The target is the heme ABC exporter ATP-binding protein CcmA.

Target sequence: MIETKGLIKTIGDKVILRGVNLTIKKGESVAILGPNGAGKSTILKIIAGLMKATSGDVYIDGLNFKKDSYEMKKRIGFLAHNSFLYDHLTPLENLKFFGKLYGVSNIEEKAKELVNEVGLGFFIHDPVRSFSRGMLQRIAIARAIIHDPEILLFDEPHTGLDQEAIKLLNEVILKMKANGSTVIMVTHDFQQAVQTCDRVIIFRNGKIVEDLDNVKNNLALVTARYTEQVACL

Starting minibinder sequence: MSKKEYKKADKKAEKIVLKFLKKIKGDEDKDYEEFLKMLQKEARKELKDEDPEVAQTILKRAETLFYELWLTGLYEELR

Backbone model:
């Protein structure tokens, strides 16, 4: 269970999050929607431990970053919009390096398996410098899950992908969810949100303005509620 | 850059990051983005005499390593 209690974030003189309370049950898949600047990526980064809230707390199964930072981070797989790959290394070499930082056992075998699973087996020995954006995203997905995280945090994961890469990403999300992982995805793509997530949260001006359950494949509902909460302003 | 030059860049980046982590030991008030800006500043200072293309390569690798150490939580144990 992920819980935020009164999260406030100020950057300079701008208030980004305005006392956000959010509870996500274990095994839920949640899409966070909203206009740019609404606080979507900020709350995701705070949950991921990449950004410190100005005030308020984050708990993951009762642990928090102040006391249990290492144990919390081991539970999290984070997919940033930036690849953060070593461009002179192969997919296999990148995954082995990252897996070693998490202490993953059988890293050679596991990394090879993941490279094949994300569709890059043919390129397993090619340095990633020459890879397309979609190929880099596939490696970044594999990196995010190599340590079998309980919680997956995705920041705009579909942006810039072709349809084959989108299908692969959705299959990974659904597979991890089926295995009991909790998923939070920040996105502007309503179709992908309802295809992969059970719940939609709409952010506006640093606050949650809508929290919709049972949204699977219901694009019409999500679109209507988003328009009412965001576009009617 | 050659394979040997990339290896040297990786080692230089590692030295820069590990030195930086020791420097920020005990600082509990900053987050990743604030520390990243500090790392970038320190790295550019260390790399001022390097070829610009080599310096940029080392900087990018230092940023990637720091990101991964932060994300895994290992930066706490290394500083």
């Amino acid at each position: 269970m992920i819980e935020t209690k009164g999260l406030i974030k100020t950057i300079g003189d701008k208030v980004i999050l305005r006392g956000v309370n959010l509870t996500i049950k274990k095994g839920e898949s949640v899409a966070i929607l909203g206009p740019n600047g609404a606080g979507k990526s900020t709350i995701l980064k705070i949950i991921a431990g990449l950004m410190k809230a100005t005030s308020g707390d984050v708990y993951i199964d009762g642990l928090n970053f102040k006391k249990d930072s290492y144990e919390m981070k081991k539970r999290i797989g984070f997919l940033a919009h930036n690849s953060f790959l070593y461009d002179h290394l192969t997919p296999l070499e990148n995954l082995k390096f990252f897996g070693k930082l998490y202490g993953v056992s059988n890293i050679e075998e596991k990394a090879k398996e993941l490279v094949n699973e994300v569709g890059l087996g043919f390129f397993i020995h090619d340095p990633v410098r020459s890879f397309s954006r979609g190929m880099l995203q596939r490696i970044a997905i594999a990196r995010a899950i190599i340590h079998d995280p309980e919680i997956l945090l995705f920041d705009e994961p579909h942006t810039g992908l072709d349809q084959e890469a989108i299908k692969l990403l959705n299959e990974v999300i659904l597979k991890m969810k089926a295995n009991g992982s909790t998923v939070i995805m920040v996105t502007h793509d309503f179709q992908q949100a309802v295809q992969t997530c059970d719940r939609v949260i709409i952010f506006r001006n640093g606050k949650i303005v809508e929290d919709l359950d049972n949204v699977k494949n219901n694009l019409a509902l999500v679109t209507a509620r988003y328009t009412e909460q965001v576009a009617c302003l | 850059m050659s394979k040997k030059e990339y290896k040297k860049a990786d080692k230089k980046a590692e030295k820069i990051v590990l030195k930086f982590l020791k420097k920020i030991k005990g600082d509990e008030d900053k987050d990743y983005e604030e520390f990243l800006k500090m790392l970038q500043k320190e790295a550019r200072k260390e790399l001022k005499d390097e070829d610009p293309e080599v310096a940029q390569t080392i900087l990018k690798r230092a940023e990637t390593l720091f990101y991964e150490l932060w994300l895994t939580g290992l930066y706490e144990e290394l500083r």

All structures and changes in binding described here are computed by a model, not measured.

## Design 1: L71I

What happens when L71, in the binder's third helix, becomes isoleucine?

Prediction: L71I scores about level with the starting design, which remains the parent. Both side chains touch target L50, but isoleucine trades target F78 for F98. One hydrophobic contact plausibly makes up for the other.

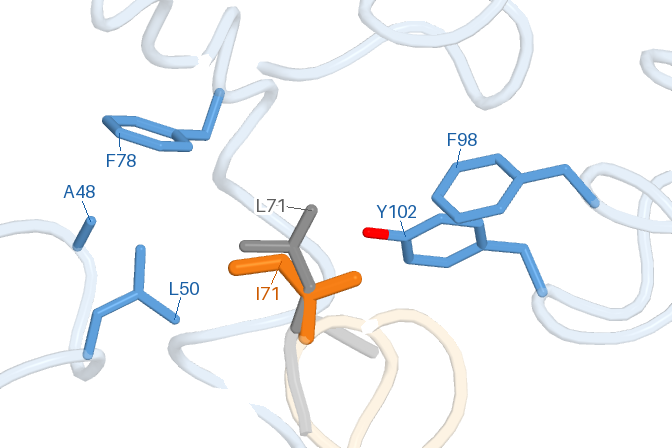
L71I, with the old side chain in gray, the new one in orange, and target residues including L50, F78 and F98 in blue. These views use one predicted model apiece and draw its polar contacts as dashes; some don't hold up in repeat predictions, and the text doesn't count them.

## Design 2: T72W

How does tryptophan fare in place of the binder's neighboring T72?

Prediction: T72W scores far below the parent and is dropped. Threonine rests against target L101 and Y102. A bulky indole may not fit there, though the variant cannot be positioned reliably enough to tell.

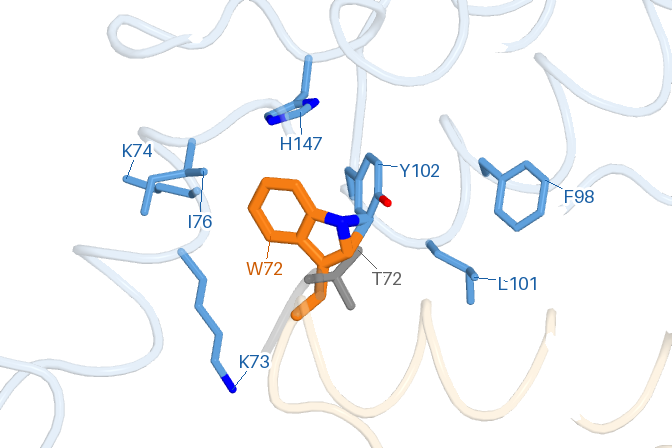
T72W amid target residues including K73, F98, L101 and Y102.

## Design 3: D31F

What if the binder's loop residue D31 becomes phenylalanine?

Prediction: D31F is predicted to impair binding, so aspartate stays. It forms a salt bridge with target K9, lies against M51 and K52, and hydrogen-bonds to the K52 backbone. A phenyl ring cannot supply those polar links, a possible cause, but the new complex is uncertain.

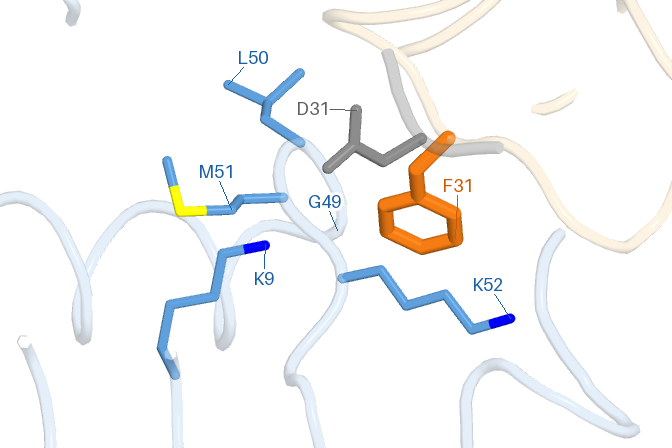
D31F with target K9, M51 and K52 nearby.

## Design 4: L69W

Does exchanging L69 for tryptophan in the binder's third helix matter?

Prediction: The predicted effect of L69W is negative, and the parent stands. Leucine only grazes target L101, and the variant has no dependable placement, so the contacts leave this loss unexplained.

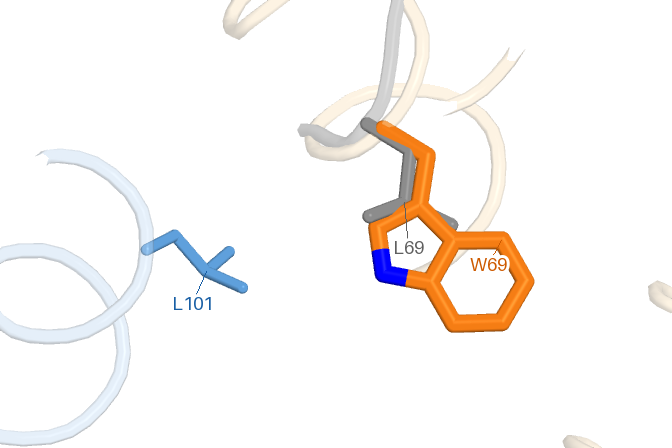
L69W beside target L101.

## Design 5: E28P

What does proline do in place of the binder's loop residue E28?

Prediction: E28P scores below the parent and is set aside. The E28 backbone hydrogen-bonds to target K52. Proline restricts backbone shape and lacks an amide hydrogen, so it may disturb that link, although the model is unsure how this variant sits.

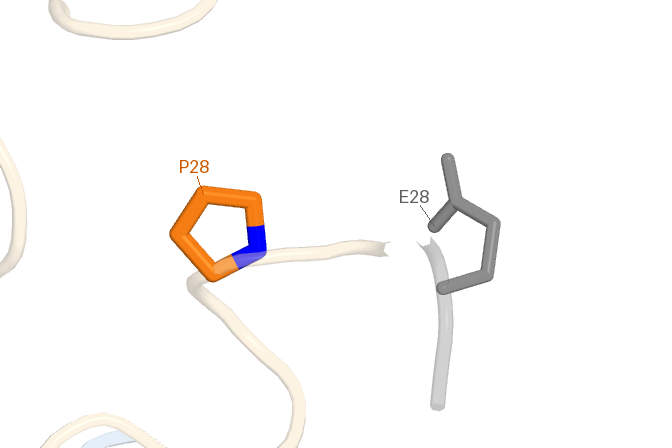
E28P laid onto the parent's pose, with no target residue close enough to draw.

## Design 6: D29E

What follows from lengthening D29, in the same binder loop, to glutamate?

Prediction: D29E leaves predicted binding about the same and is not kept. Either acid merely brushes target K52. Elsewhere, binder L65 and L74 lose contact with target F97 and Y70, respectively, at no evident cost.

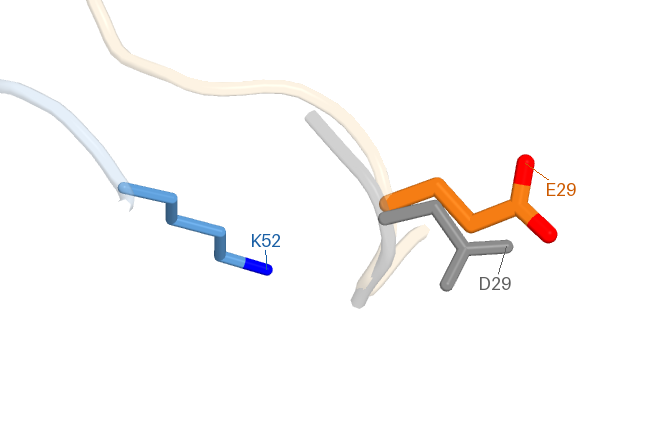
D29E near target K52.

## Design 7: R61S

How does shortening R61 to serine in the binder's third helix play out?

Prediction: R61S is predicted to improve binding, and this design becomes the parent. Arginine touches target Y86 and H88 and hydrogen-bonds to H88, while serine keeps only Y86. Perhaps accommodating the long, charged side chain costs more than its contacts return.

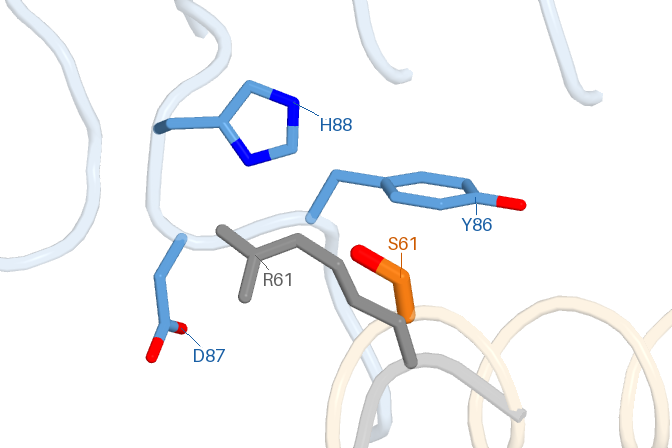
R61S with target Y86, D87 and H88.

## Design 8: Y32F

What if Y32, in the binder's second helix, loses its hydroxyl to become phenylalanine?

Prediction: Y32F scores far above the parent and is carried forward. Both residues contact target L50 and share a backbone-to-backbone hydrogen bond with it.

The differences lie elsewhere. Binder D10, L36 and Y67 gain packing against target H88, F84 and R143, respectively, while binder K60 loses its salt bridge to target D87 and binder E68 leaves target L101. Removing a hydroxyl that is costly to bury may let the helices settle better, though the local contacts do not establish this.

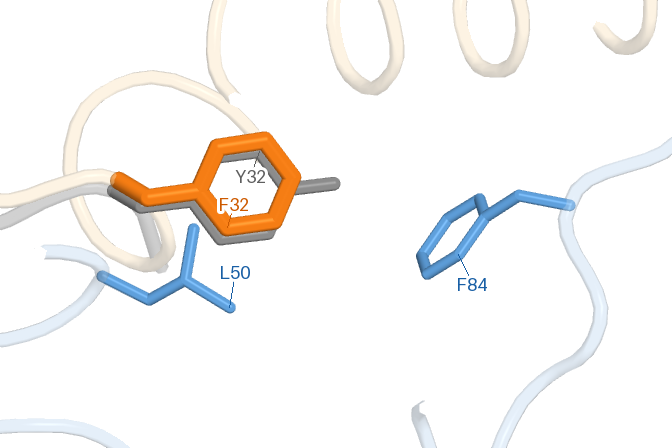
Y32F alongside target L50 and F84.

## Design 9: D29G

Does removing the side chain of the binder's loop residue D29 change anything?

Prediction: The predicted effect of D29G is neutral, so the parent is unchanged. Glycine has no consistent target contact, suggesting that aspartate's glancing touch on target K52 contributes little.

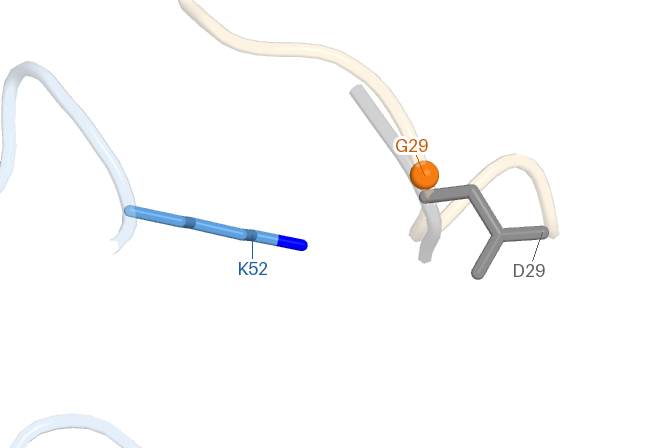
D29G shown with target K52.

## Design 10: D29W

And what about tryptophan at that same binder position?

Prediction: D29W scores on a par with the parent and is not adopted. Unlike aspartate, the ring settles against target M51 and K52. Extra contact need not mean stronger predicted binding.

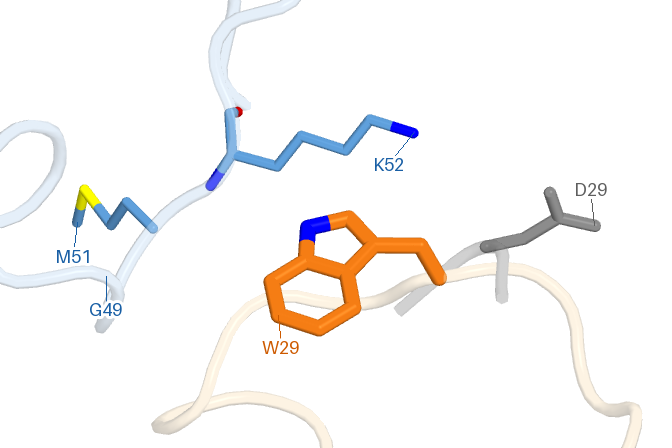
D29W with target G49, M51 and K52.

## Design 11: E68Q

What happens when E68, in the binder's third helix, becomes uncharged glutamine?

Prediction: E68Q makes little difference to predicted binding, and the parent stays. Glutamine still touches target F98 but loses the salt bridge to target R143, and binder D10 stops packing against target H88. The bridge apparently brings little net benefit.

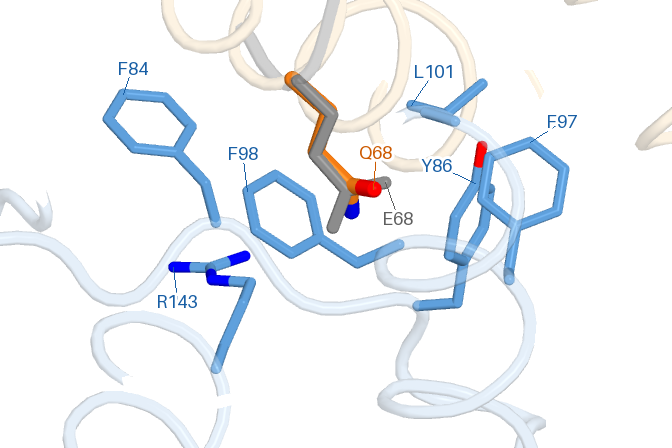
E68Q among target residues including F97, F98, L101 and R143.

## Design 12: L71E

How does glutamate fare in place of the binder's L71?

Prediction: L71E is predicted to impair binding and is discarded. Glutamate retains contact with target F78 and F98 and the backbone hydrogen bond to target Y102, but loses target L50. Binder F32 gains target F84. Holding a carboxylate among aromatic rings, away from water, is the likely cost.

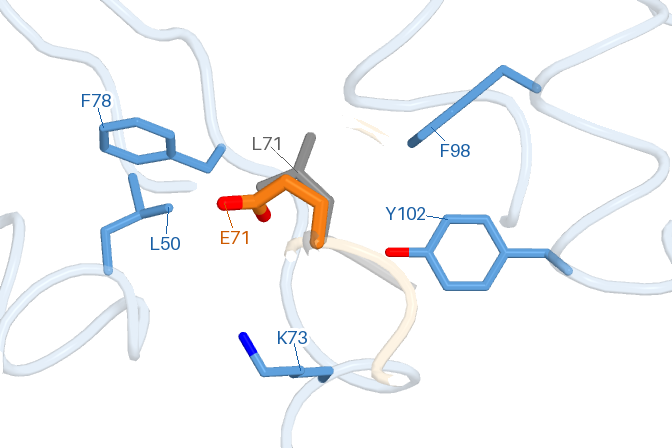
L71E with target L50, F78, F98 and Y102 around it.

## Design 13: E68G

What if the binder's E68 is cut back to glycine?

Prediction: E68G has a positive predicted effect and joins the parent. The salt bridge to target R143 disappears, and glycine only skims target F98 and L101. Binder K60 regains its bridge to target D87, binder F32 reaches target F84, and binder D10 shifts its packing from target H88 to Y86. Binder L71 loses its links to target F98 and Y102.

Since glutamine changes little, shedding bulk seems to matter more here than shedding charge.

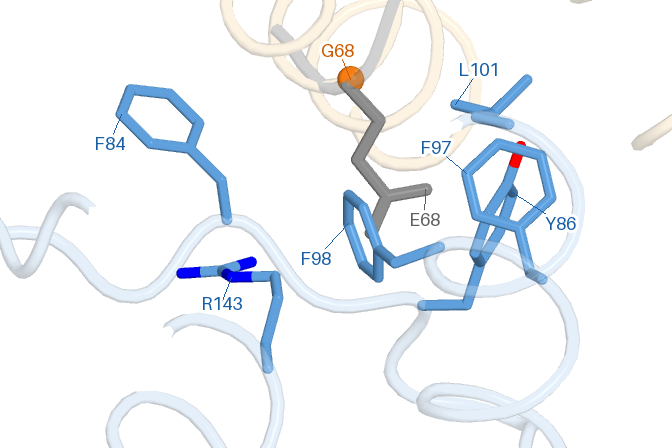
E68G facing target residues including F98, L101 and R143.

## Design 14: S61R

With glycine now at binder position 68, what does returning S61 to arginine do?

Prediction: S61R scores below the parent, so serine remains. Both residues touch target Y86, but binder D10, K60 and T64 lose packing against target Y86, D87 and F98, respectively. This fits the idea that arginine hinders a close approach.

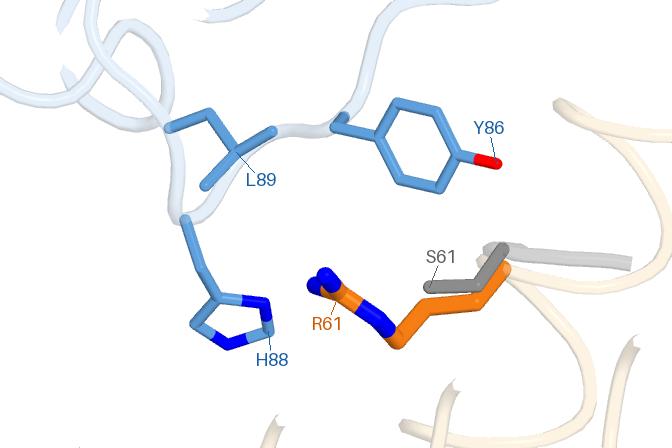
S61R near target Y86, H88 and L89.

## Design 15: L71R

What comes of putting arginine at the binder's L71?

Prediction: L71R roughly ties with the parent, which keeps leucine. Packing against target L50 and F78 gives way to a hydrogen bond with the target's A48 backbone. Binder F32 gains packing against target L50, while binder E28 loses a salt bridge to target K52. Arginine's reach to a polar partner may explain why it is tolerated where glutamate is not.

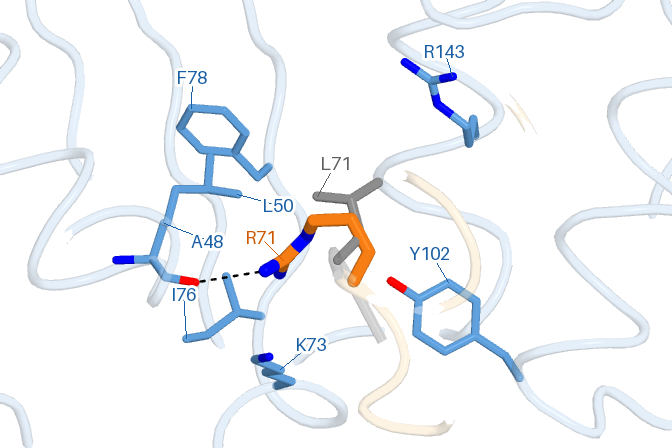
L71R among target residues including A48, L50 and F78.

## Design 16: K60E

What does reversing the charge of K60, in the binder's third helix, do?

Prediction: K60E leaves computed binding essentially unchanged and is not retained. A salt bridge with target D87 becomes a close pairing of like charges. Binder W70 gains a hydrogen bond to the target's L50 backbone, which might offset this, or the bridge may simply matter little.

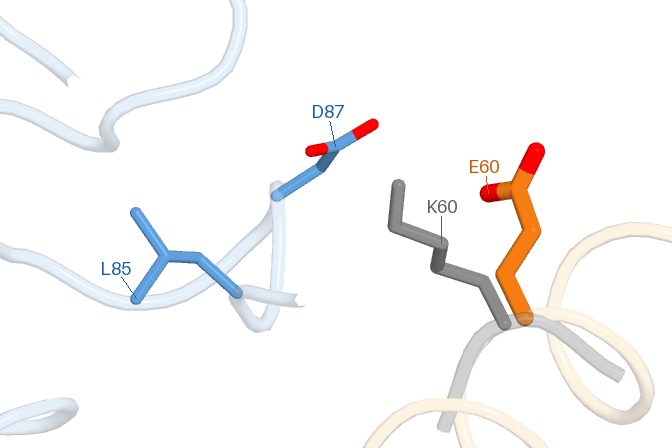
K60E beside target L85 and D87.

## Design 17: D29Y

How does tyrosine fare at the binder's loop residue D29?

Prediction: D29Y scores about the same as the parent, which stands. Neither residue holds a lasting target contact, and binder E28 loses its salt bridge to target K52 without apparent penalty.

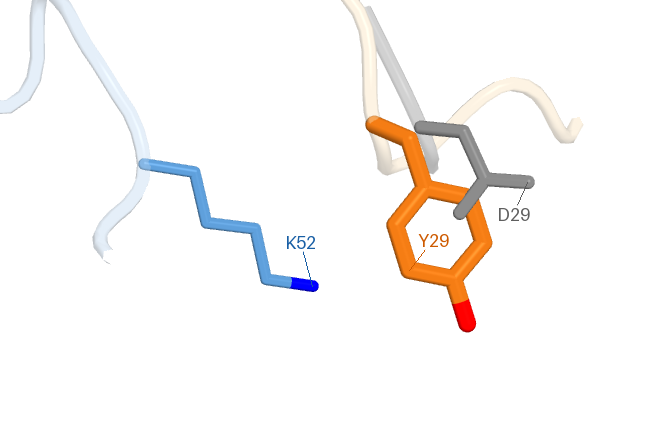
D29Y shown with target K52.

## The resulting binder

Design 13, carrying the substitutions R61S, Y32F and E68G, is the best overall. It scores far above the start, and its interface is predicted with confidence.

Final sequence: MSKKEYKKADKKAEKIVLKFLKKIKGDEDKDFEEFLKMLQKEARKELKDEDPEVAQTILKSAETLFYGLWLTGLYEELR

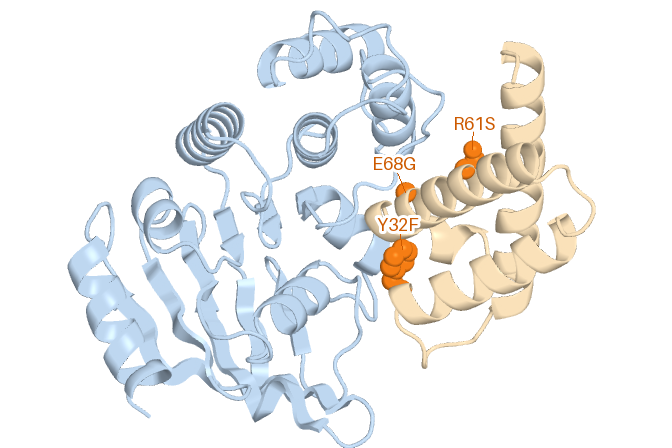
The final complex, with the target in pale blue, the binder in pale orange, and side chains that differ from the start as orange spheres.

## What CcmA wants from a binder

The predictions favor a largely hydrophobic interface centered on the binder's third helix. Binder T64, L65 and Y67 cover the target's aromatic patch of F84, Y86, F97 and F98, while binder W70, L71, T72 and L74 cover target L50, Y70, F78, L101 and Y102. Polar links flank them, including binder Y6, D10 and E33 to target R129, H88 and K45, respectively.

On the binder, the predictions favor phenylalanine over tyrosine at 32, and small residues at 61 and 68. They also favor keeping aspartate at 31 and threonine at 72. Position 71 accepts leucine, isoleucine or arginine, position 29 tolerates everything tried, and the salt bridges from 60 and 68 appear dispensable. They argue against tryptophan at 69 and especially 72, proline at 28, phenylalanine at 31, arginine at 61 and glutamate at 71.